Engineer: The target is a type I restriction enzyme HsdR N-terminal domain-containing protein from a Sphingobacteriales bacterium.

Target sequence: MLELSLPKFEYSLREKNGKLNIYDVVRKKYVALTPEEWVRQHFVHYLKNSKAVPINLINIEGGTRLNHLKKRTDIMVYSNELKPLLLVECKSPYEDLLQHAVFQIERYNQVIQAPFLALTNGLIHYYWKKEKDSTYHPLEDLPSYKEMSIGYP

Starting minibinder: MTIKELIKELLKIAKESDEIYEKFVKKNGGEMSPEGLREWYRLDRKFQKIMVRLFKAEEKEAKEQ

Backbone model:
């Protein structure tokens, strides 16, 4: 596997029922380690350690997305007012981040209305800020949690 | 190597990496020595290679189901 373009972190691994598992500090349990989960765990620690996001304001939905997509888990960051602040979609590093994935996260965000979006396969990252006119402005990197929280243009 | 053997090897490497971190980082006041860094990177490369093999083996098994 290519080394991800996200900071390394200290992980805890466990074997369970013939599958490798990794400790998830957000869900507070061991979860099955897949290529996508490897990306998600890297991104959680990036948010926590590099962007100063409080861990208690990060949620990872273990839910199902039913339409024509496979089940997936999203990272959601909330403001201190418990409103959506950042939506992150994590893909396997073996997956392409082409236009289909971009359209899907934008469509999903029409419901969620998070002001910041991220799409990553751990090697390539796309970030956006939702503007007042509901267009999306590309960003080179996410702002810190504090900066995202005060809604700087 | 089997999936079970690959998992065992990954767990072993993770433990060795933790031991190197403890030995070189905590002993040196939170800074890793050049020797510790070289060993940590060596283990990281080995970990990455074995993890790729594990993911490929798991994918192949899932397709055969």
């Amino acid at each position: 596997m290519l080394e991800l373009s996200l900071p390394k972190f200290e992980y805890s691994l466990r074997e369970k029922n013939g599958k490798l598992n990794i400790y998830d500090v957000v869900r507070k349990k061991y979860v099955a380690l897949t290529p996508e989960e490897w990306v998600r765990q890297h991104f959680v620690h990036y948010l926590k350690n590099s962007k100063a996001v409080p861990i208690n304001l990060i949620n990872i939905e273990g839910g199902t997305r039913l339409n024509h997509l496979k089940k997936r888990t999203d990272i959601m960051v909330y403001s201190n007012e418990l409103k959506p602040l950042l939506l992150v979609e994590c893909k396997s590093p073996y997956e392409d981040l082409l236009q289909h994935a971009v359209f899907q996260i934008e469509r999903y965000n029409q419901v969620i209305q998070a002001p910041f979006l991220a799409l990553t396969n751990g090697l390539i990252h796309y970030y956006w800020k939702k503007e007042k006119d509901s267009t999306y402005h590309p960003l080179e990197d996410l702002p810190s949690y504090k900066e995202m929280s005060i809604g700087y243009p | 190597m089997t999936i079970k053997e690959l998992i065992k090897e990954l767990l072993k490497i993770a433990k060795e990496s933790d031991e190197i971190y403890e030995k070189f980082v905590k002993k040196n006041g939170g800074e890793m020595s050049p020797e510790g860094l070289r060993e940590w990177y060596r283990l990281d490369r080995k970990f990455q290679k074995i993890m790729v093999r594990l993911f490929k083996a798991e994918e192949k098994e899932a397709k055969e189901q």

Analyst: All structures and binding changes here are predictions, not measurements.

Engineer: The first trial makes binder edits Leu11Phe and Phe55Tyr. Leu11, in helix 1, touches target Leu13, Arg14 and Leu20; Phe55, in helix 2, touches target Leu33, Thr34 and Pro35. What happens?

Analyst: The pair is predicted to be neutral, so the start remains the working design. The binder shifts: Phe11 meets target Glu15, Gly18 and Leu20, and Tyr55 meets target Tyr94. New contacts may offset those lost by binder Ile7.

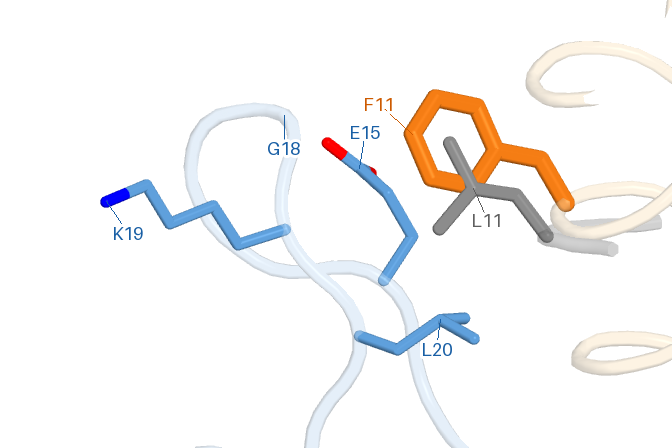
Leu11Phe near target Glu15, Gly18 and Leu20, with the old binder overlaid on the new pose: old side chain gray, new orange, target blue. In every panel, a dashed line is a polar contact in that particular model; the description keeps to bonds found in a majority of the models.

Engineer: What about Gln48Asp, in helix 2? Gln48 grazes target Leu2 and Trp38.

Analyst: Computed binding goes down, and the edit is dropped. Asp48 forms a salt bridge with target Lys8, so the contacts don't explain the loss.

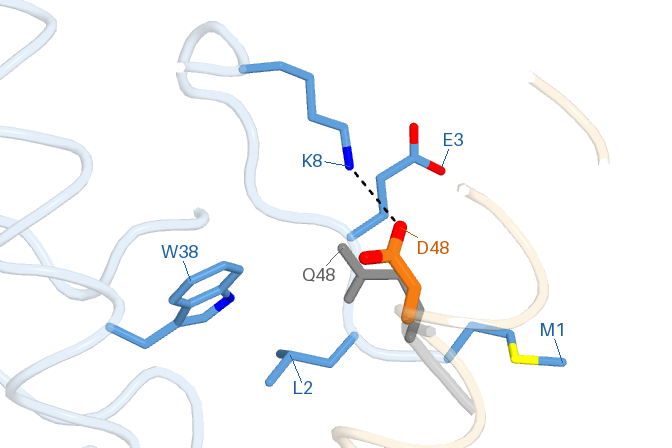
Gln48Asp with target Leu2, Lys8 and Trp38.

Engineer: And Asp44Phe with Phe47Val, both in helix 2? Asp44 salt-bridges target Lys8 near the like-charged Glu3; Phe47 rests against target Tyr11, Leu13 and Trp38.

Analyst: They are expected to hurt badly and are discarded. No reliable pose emerges. Small valine may leave a gap, but either edit could be responsible.

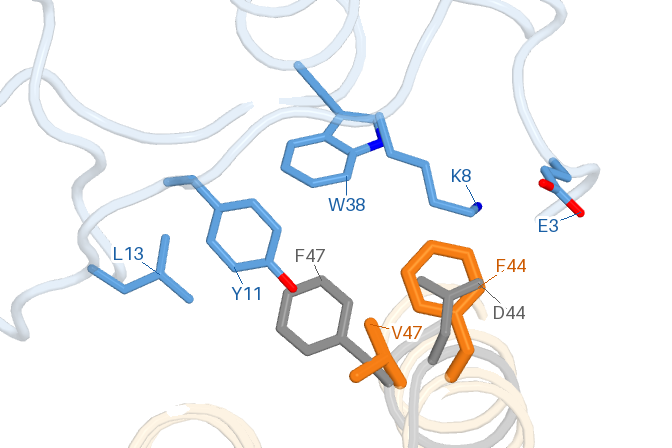
Asp44Phe and Phe47Val on the earlier pose, with target Lys8, Tyr11 and Trp38.

Engineer: Met51, in helix 2, lies against target Trp38. How does Met51Leu fare?

Analyst: Computed binding goes up sharply, making this the working design. Leu51 keeps that contact, while binder Trp40 gains a hydrogen bond to target Glu10. Leucine, less flexible than methionine, may seat the helix better.

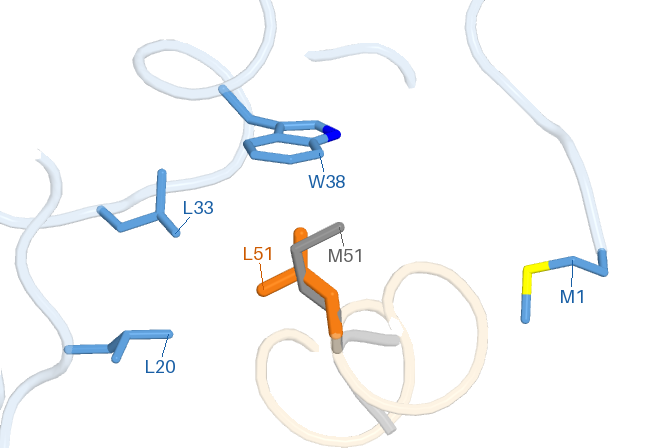
Met51Leu with target Leu33 and Trp38.

Engineer: Next come Leu10Phe and Asp44Asn. Leu10 touches target Leu20, and Asp44 touches target Lys8.

Analyst: The pair is predicted to be strongly deleterious and is rejected. Without a dependable pose, added bulk and lost charge both remain possible causes.

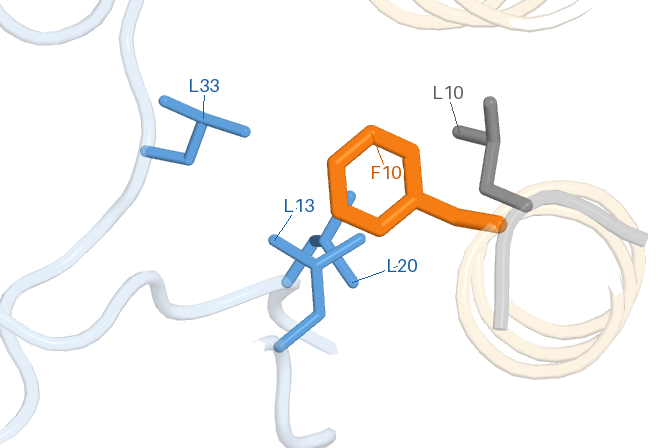
Leu10Phe on the earlier pose, with target Leu13, Leu20 and Leu33.

Engineer: What does Phe47Leu do where the ring meets target Tyr11, Leu13 and Trp38?

Analyst: Computed binding holds level, so Phe47 stays. Leucine loses target Leu13 but retains the other two, suggesting that nonpolar packing matters more here than aromaticity.

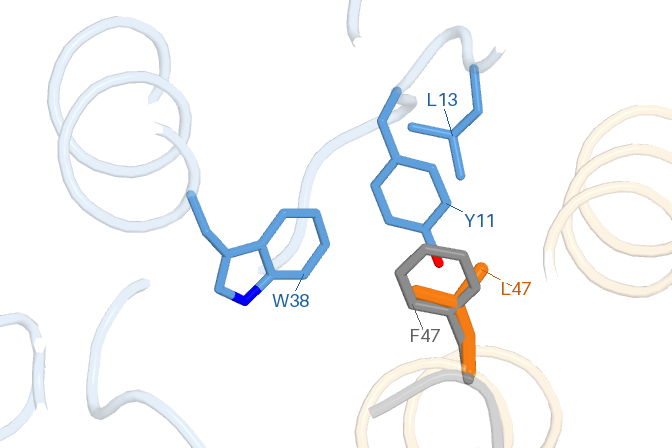
Phe47Leu with target Tyr11, Leu13 and Trp38.

Engineer: How about Asp18Ser with Phe55Trp? Asp18, in helix 1, sits near the like-charged target Glu10. Phe55 now touches target Leu33, Thr34, Pro35 and Tyr94.

Analyst: They are expected to help, and both enter the working design. Ser18 brushes Glu10 without repelling it. Trp55 hydrogen-bonds to the backbone of target Leu33 and adds target Trp38 to its neighbours. Charge relief, the larger ring or both could contribute.

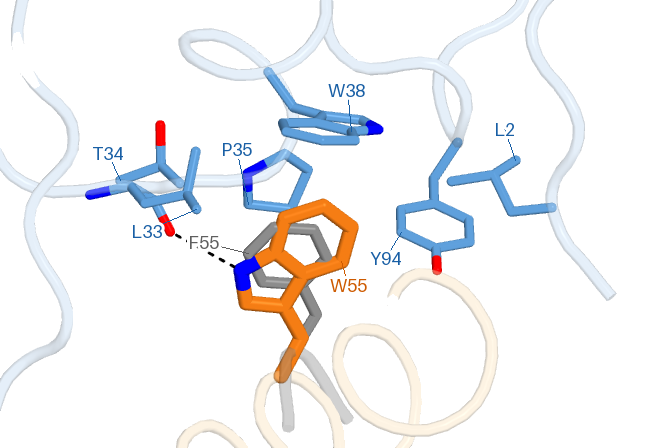
Phe55Trp with target Leu33, Pro35, Trp38 and Tyr94.

Engineer: Then Tyr41Asp with Trp55Tyr? Tyr41, in helix 2, leans on target Lys8, and Trp55 has the contacts just described.

Analyst: Computed binding goes down steeply, so neither is kept. Asp41 bridges to Lys8, but binder Asp44 loses its own bridge. Tyr55 hydrogen-bonds to the backbone of target Thr34 yet loses target Trp38 and Tyr94. Reduced aromatic packing at either position may be the cost.

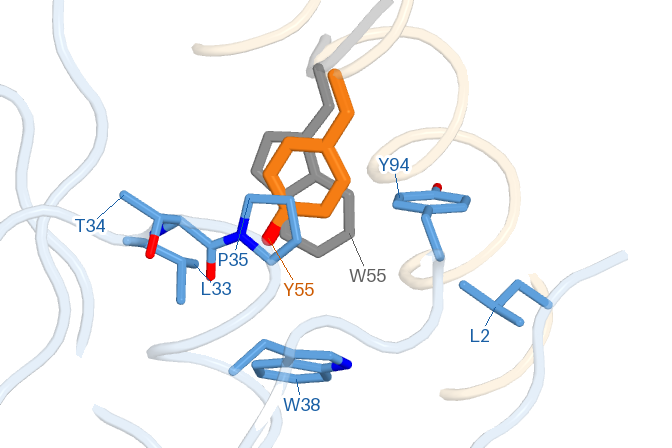
Trp55Tyr with target Thr34, Pro35, Trp38 and Tyr94.

Engineer: What of Phe47Trp, again against target Tyr11, Leu13 and Trp38?

Analyst: It is expected to hurt greatly and is set aside. Trp47 also reaches target Leu33, but binder Ala14, Gln48 and Leu51 each lose a contact. The bigger ring probably crowds the interface.

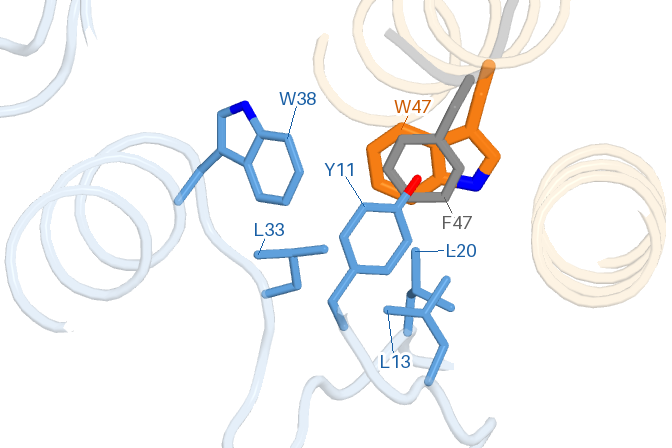
Phe47Trp with target Tyr11, Leu13, Leu33 and Trp38.

Engineer: And Phe47Asn, among those same three target residues?

Analyst: That is predicted to be deleterious, so Phe47 remains. Asn47 hydrogen-bonds to target Tyr11 but loses Leu13 and Trp38. One polar bond apparently cannot replace the hydrophobic packing.

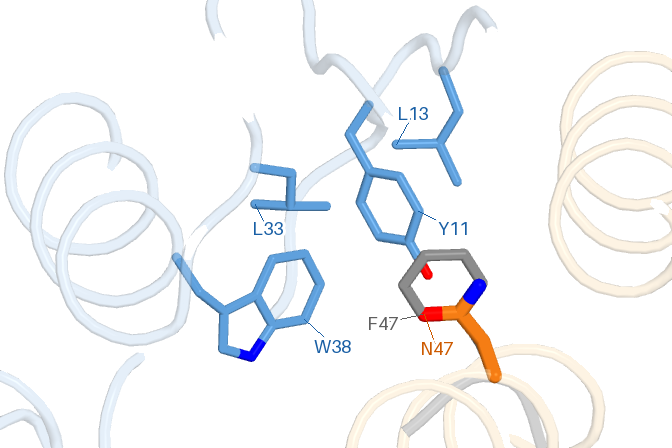
Phe47Asn with target Tyr11, Leu13 and Trp38.

Engineer: Consider Leu11Asp with Asp44Gly. Leu11 contacts target Leu13, Arg14 and Leu20; Asp44 pairs with target Lys8.

Analyst: Computed binding goes far down, and both are dropped. The pose is too uncertain to read. A charge among leucines could be costly, as could glycine, which tends to destabilize helices.

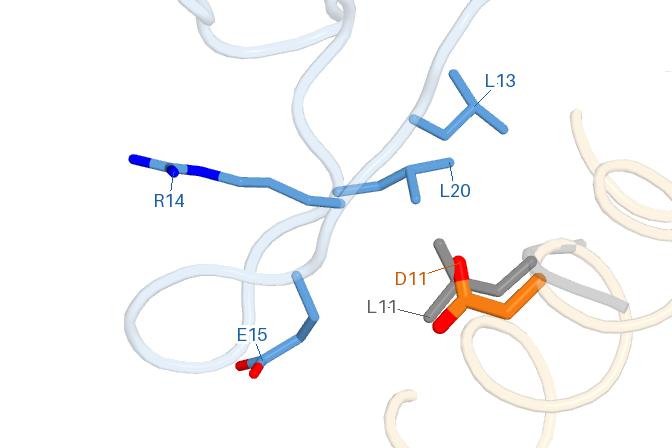
Leu11Asp on the earlier pose, with target Leu13, Arg14 and Leu20.

Engineer: What if Asp44Tyr alone replaces that salt bridge to target Lys8?

Analyst: The edit is predicted to be beneficial and joins the working design. Tyr44 nestles against target Lys8, Tyr11 and Trp38, hydrogen-bonding to target His42 and the Phe9 backbone. Binder Gln48 gains hydrogen bonds to target Trp38 and the Leu2 backbone. A ring with a polar tip seems to suit this partly polar site. The earlier edits here all came in pairs, so they make poor comparisons.

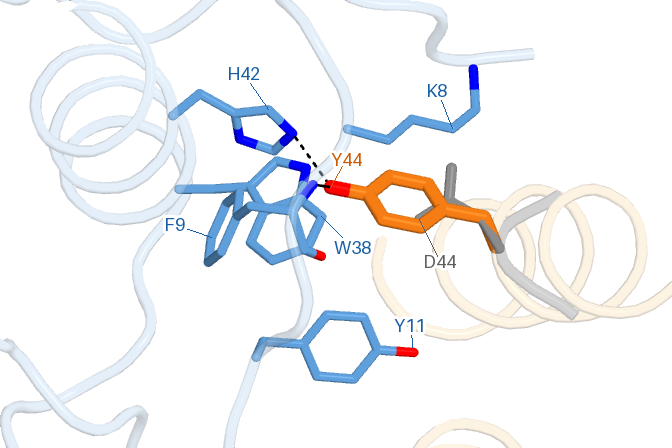
Asp44Tyr with target Lys8, Phe9, Tyr11, Trp38 and His42.

Engineer: Arg45, in helix 2, touches target Met1. Does Arg45Lys matter?

Analyst: It is predicted to be neutral and is not adopted. Lys45 only skims target Glu3, so the Met1 contact seems dispensable.

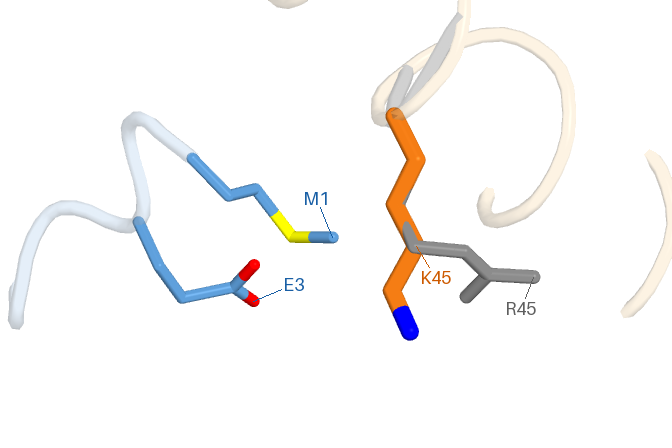
Arg45Lys with target Met1 and Glu3.

Engineer: How does Gln48Asp fare now that Gln48 hydrogen-bonds to target Leu2 and Trp38?

Analyst: Computed binding is about unchanged, and Gln48 stays. Asp48 loses both bonds and simply touches Leu2. The contacts don't explain why it is tolerated this time, though the surrounding binder has changed.

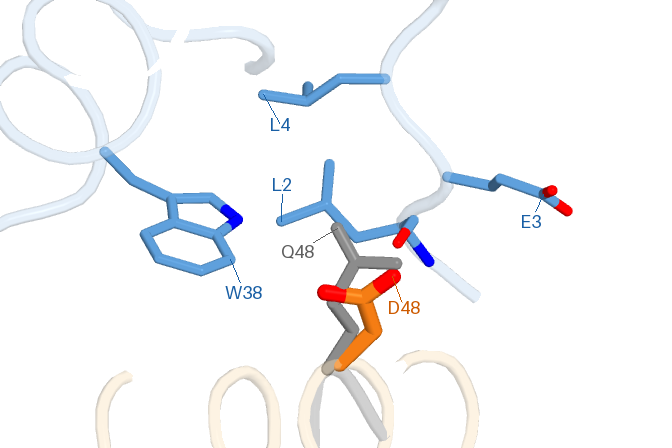
Gln48Asp with target Leu2, Glu3 and Trp38.

Engineer: And Tyr21Trp with Lys63Ala? Tyr21, in helix 1, rests on target Glu10; Lys63, ending helix 2, has no lasting target contact.

Analyst: Together they are expected to make little difference and are left out. Trp21 still rests on Glu10 and Ala63 stays clear, so the interface appears much the same.

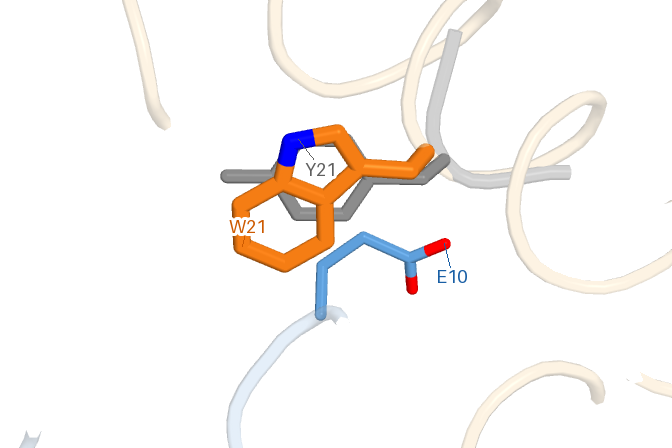
Tyr21Trp with target Glu10.

Engineer: What about Leu11Phe with Phe47Tyr? Both old residues touch target Leu13; Leu11 also meets target Arg14 and Leu20, and Phe47 meets target Tyr11 and Trp38.

Analyst: The pair is expected to hurt severely and is rejected. No trustworthy pose results. Burying tyrosine's hydroxyl may be costly, but Phe11, which accompanied a shifted pose earlier, could also be responsible.

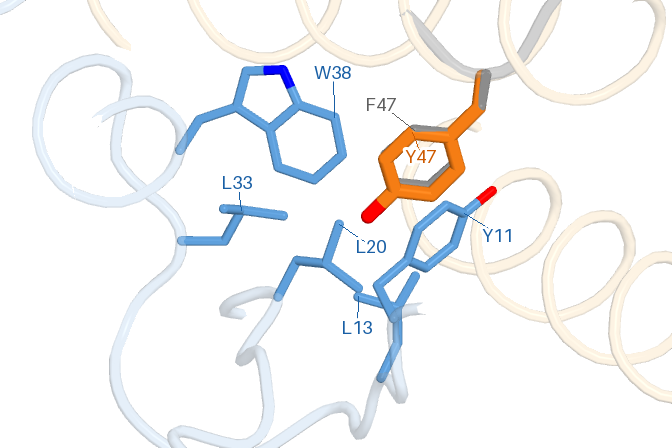
Phe47Tyr on the earlier pose, with target Tyr11, Leu13 and Trp38.

Engineer: Ala14, in helix 1, touches target Tyr11 and Leu13. What does Ala14Asp do?

Analyst: Computed binding barely moves, so Ala14 stays. Asp14 adds contact with target Ser12 and a hydrogen bond to the Leu13 backbone, perhaps cancelled by repulsion from target Glu10.

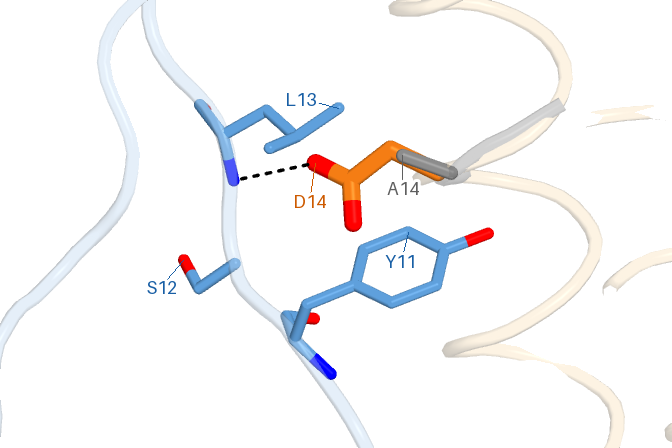
Ala14Asp with target Tyr11, Ser12 and Leu13.

Engineer: Which design is best overall?

Analyst: The one carrying Asp18Ser, Asp44Tyr, Met51Leu and Phe55Trp. Its modelled interface is confident, and its computed binding is far above the start's.

Final sequence: MTIKELIKELLKIAKESSEIYEKFVKKNGGEMSPEGLREWYRLYRKFQKILVRLWKAEEKEAKEQ

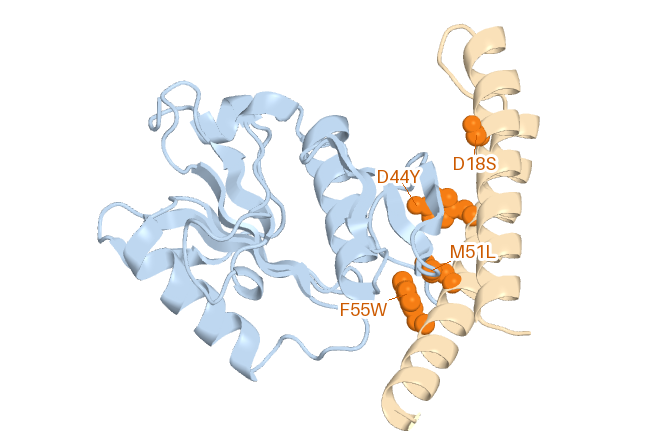
The final complex, target pale blue and binder pale orange, with side chains that differ from the start as orange spheres.

Engineer: What does this target want from a binder?

Analyst: The predictions favor covering target Trp38 and its neighbours with binder helix 2: tyrosine at 44 for packing and hydrogen bonds, phenylalanine or leucine at 47, and leucine at 51. Tryptophan at 55 and uncharged serine at 18 are favored as a pair. The best design also keeps binder Ile7, Leu10, Leu11 and Leu54 against target Leu20, and binder Trp40 and Tyr41 against target Lys8, though none was changed alone.

The predictions argue against tryptophan or asparagine at binder position 47, and against counting on a salt bridge to target Lys8: new ones bring no computed gain, and tyrosine outdoes the original.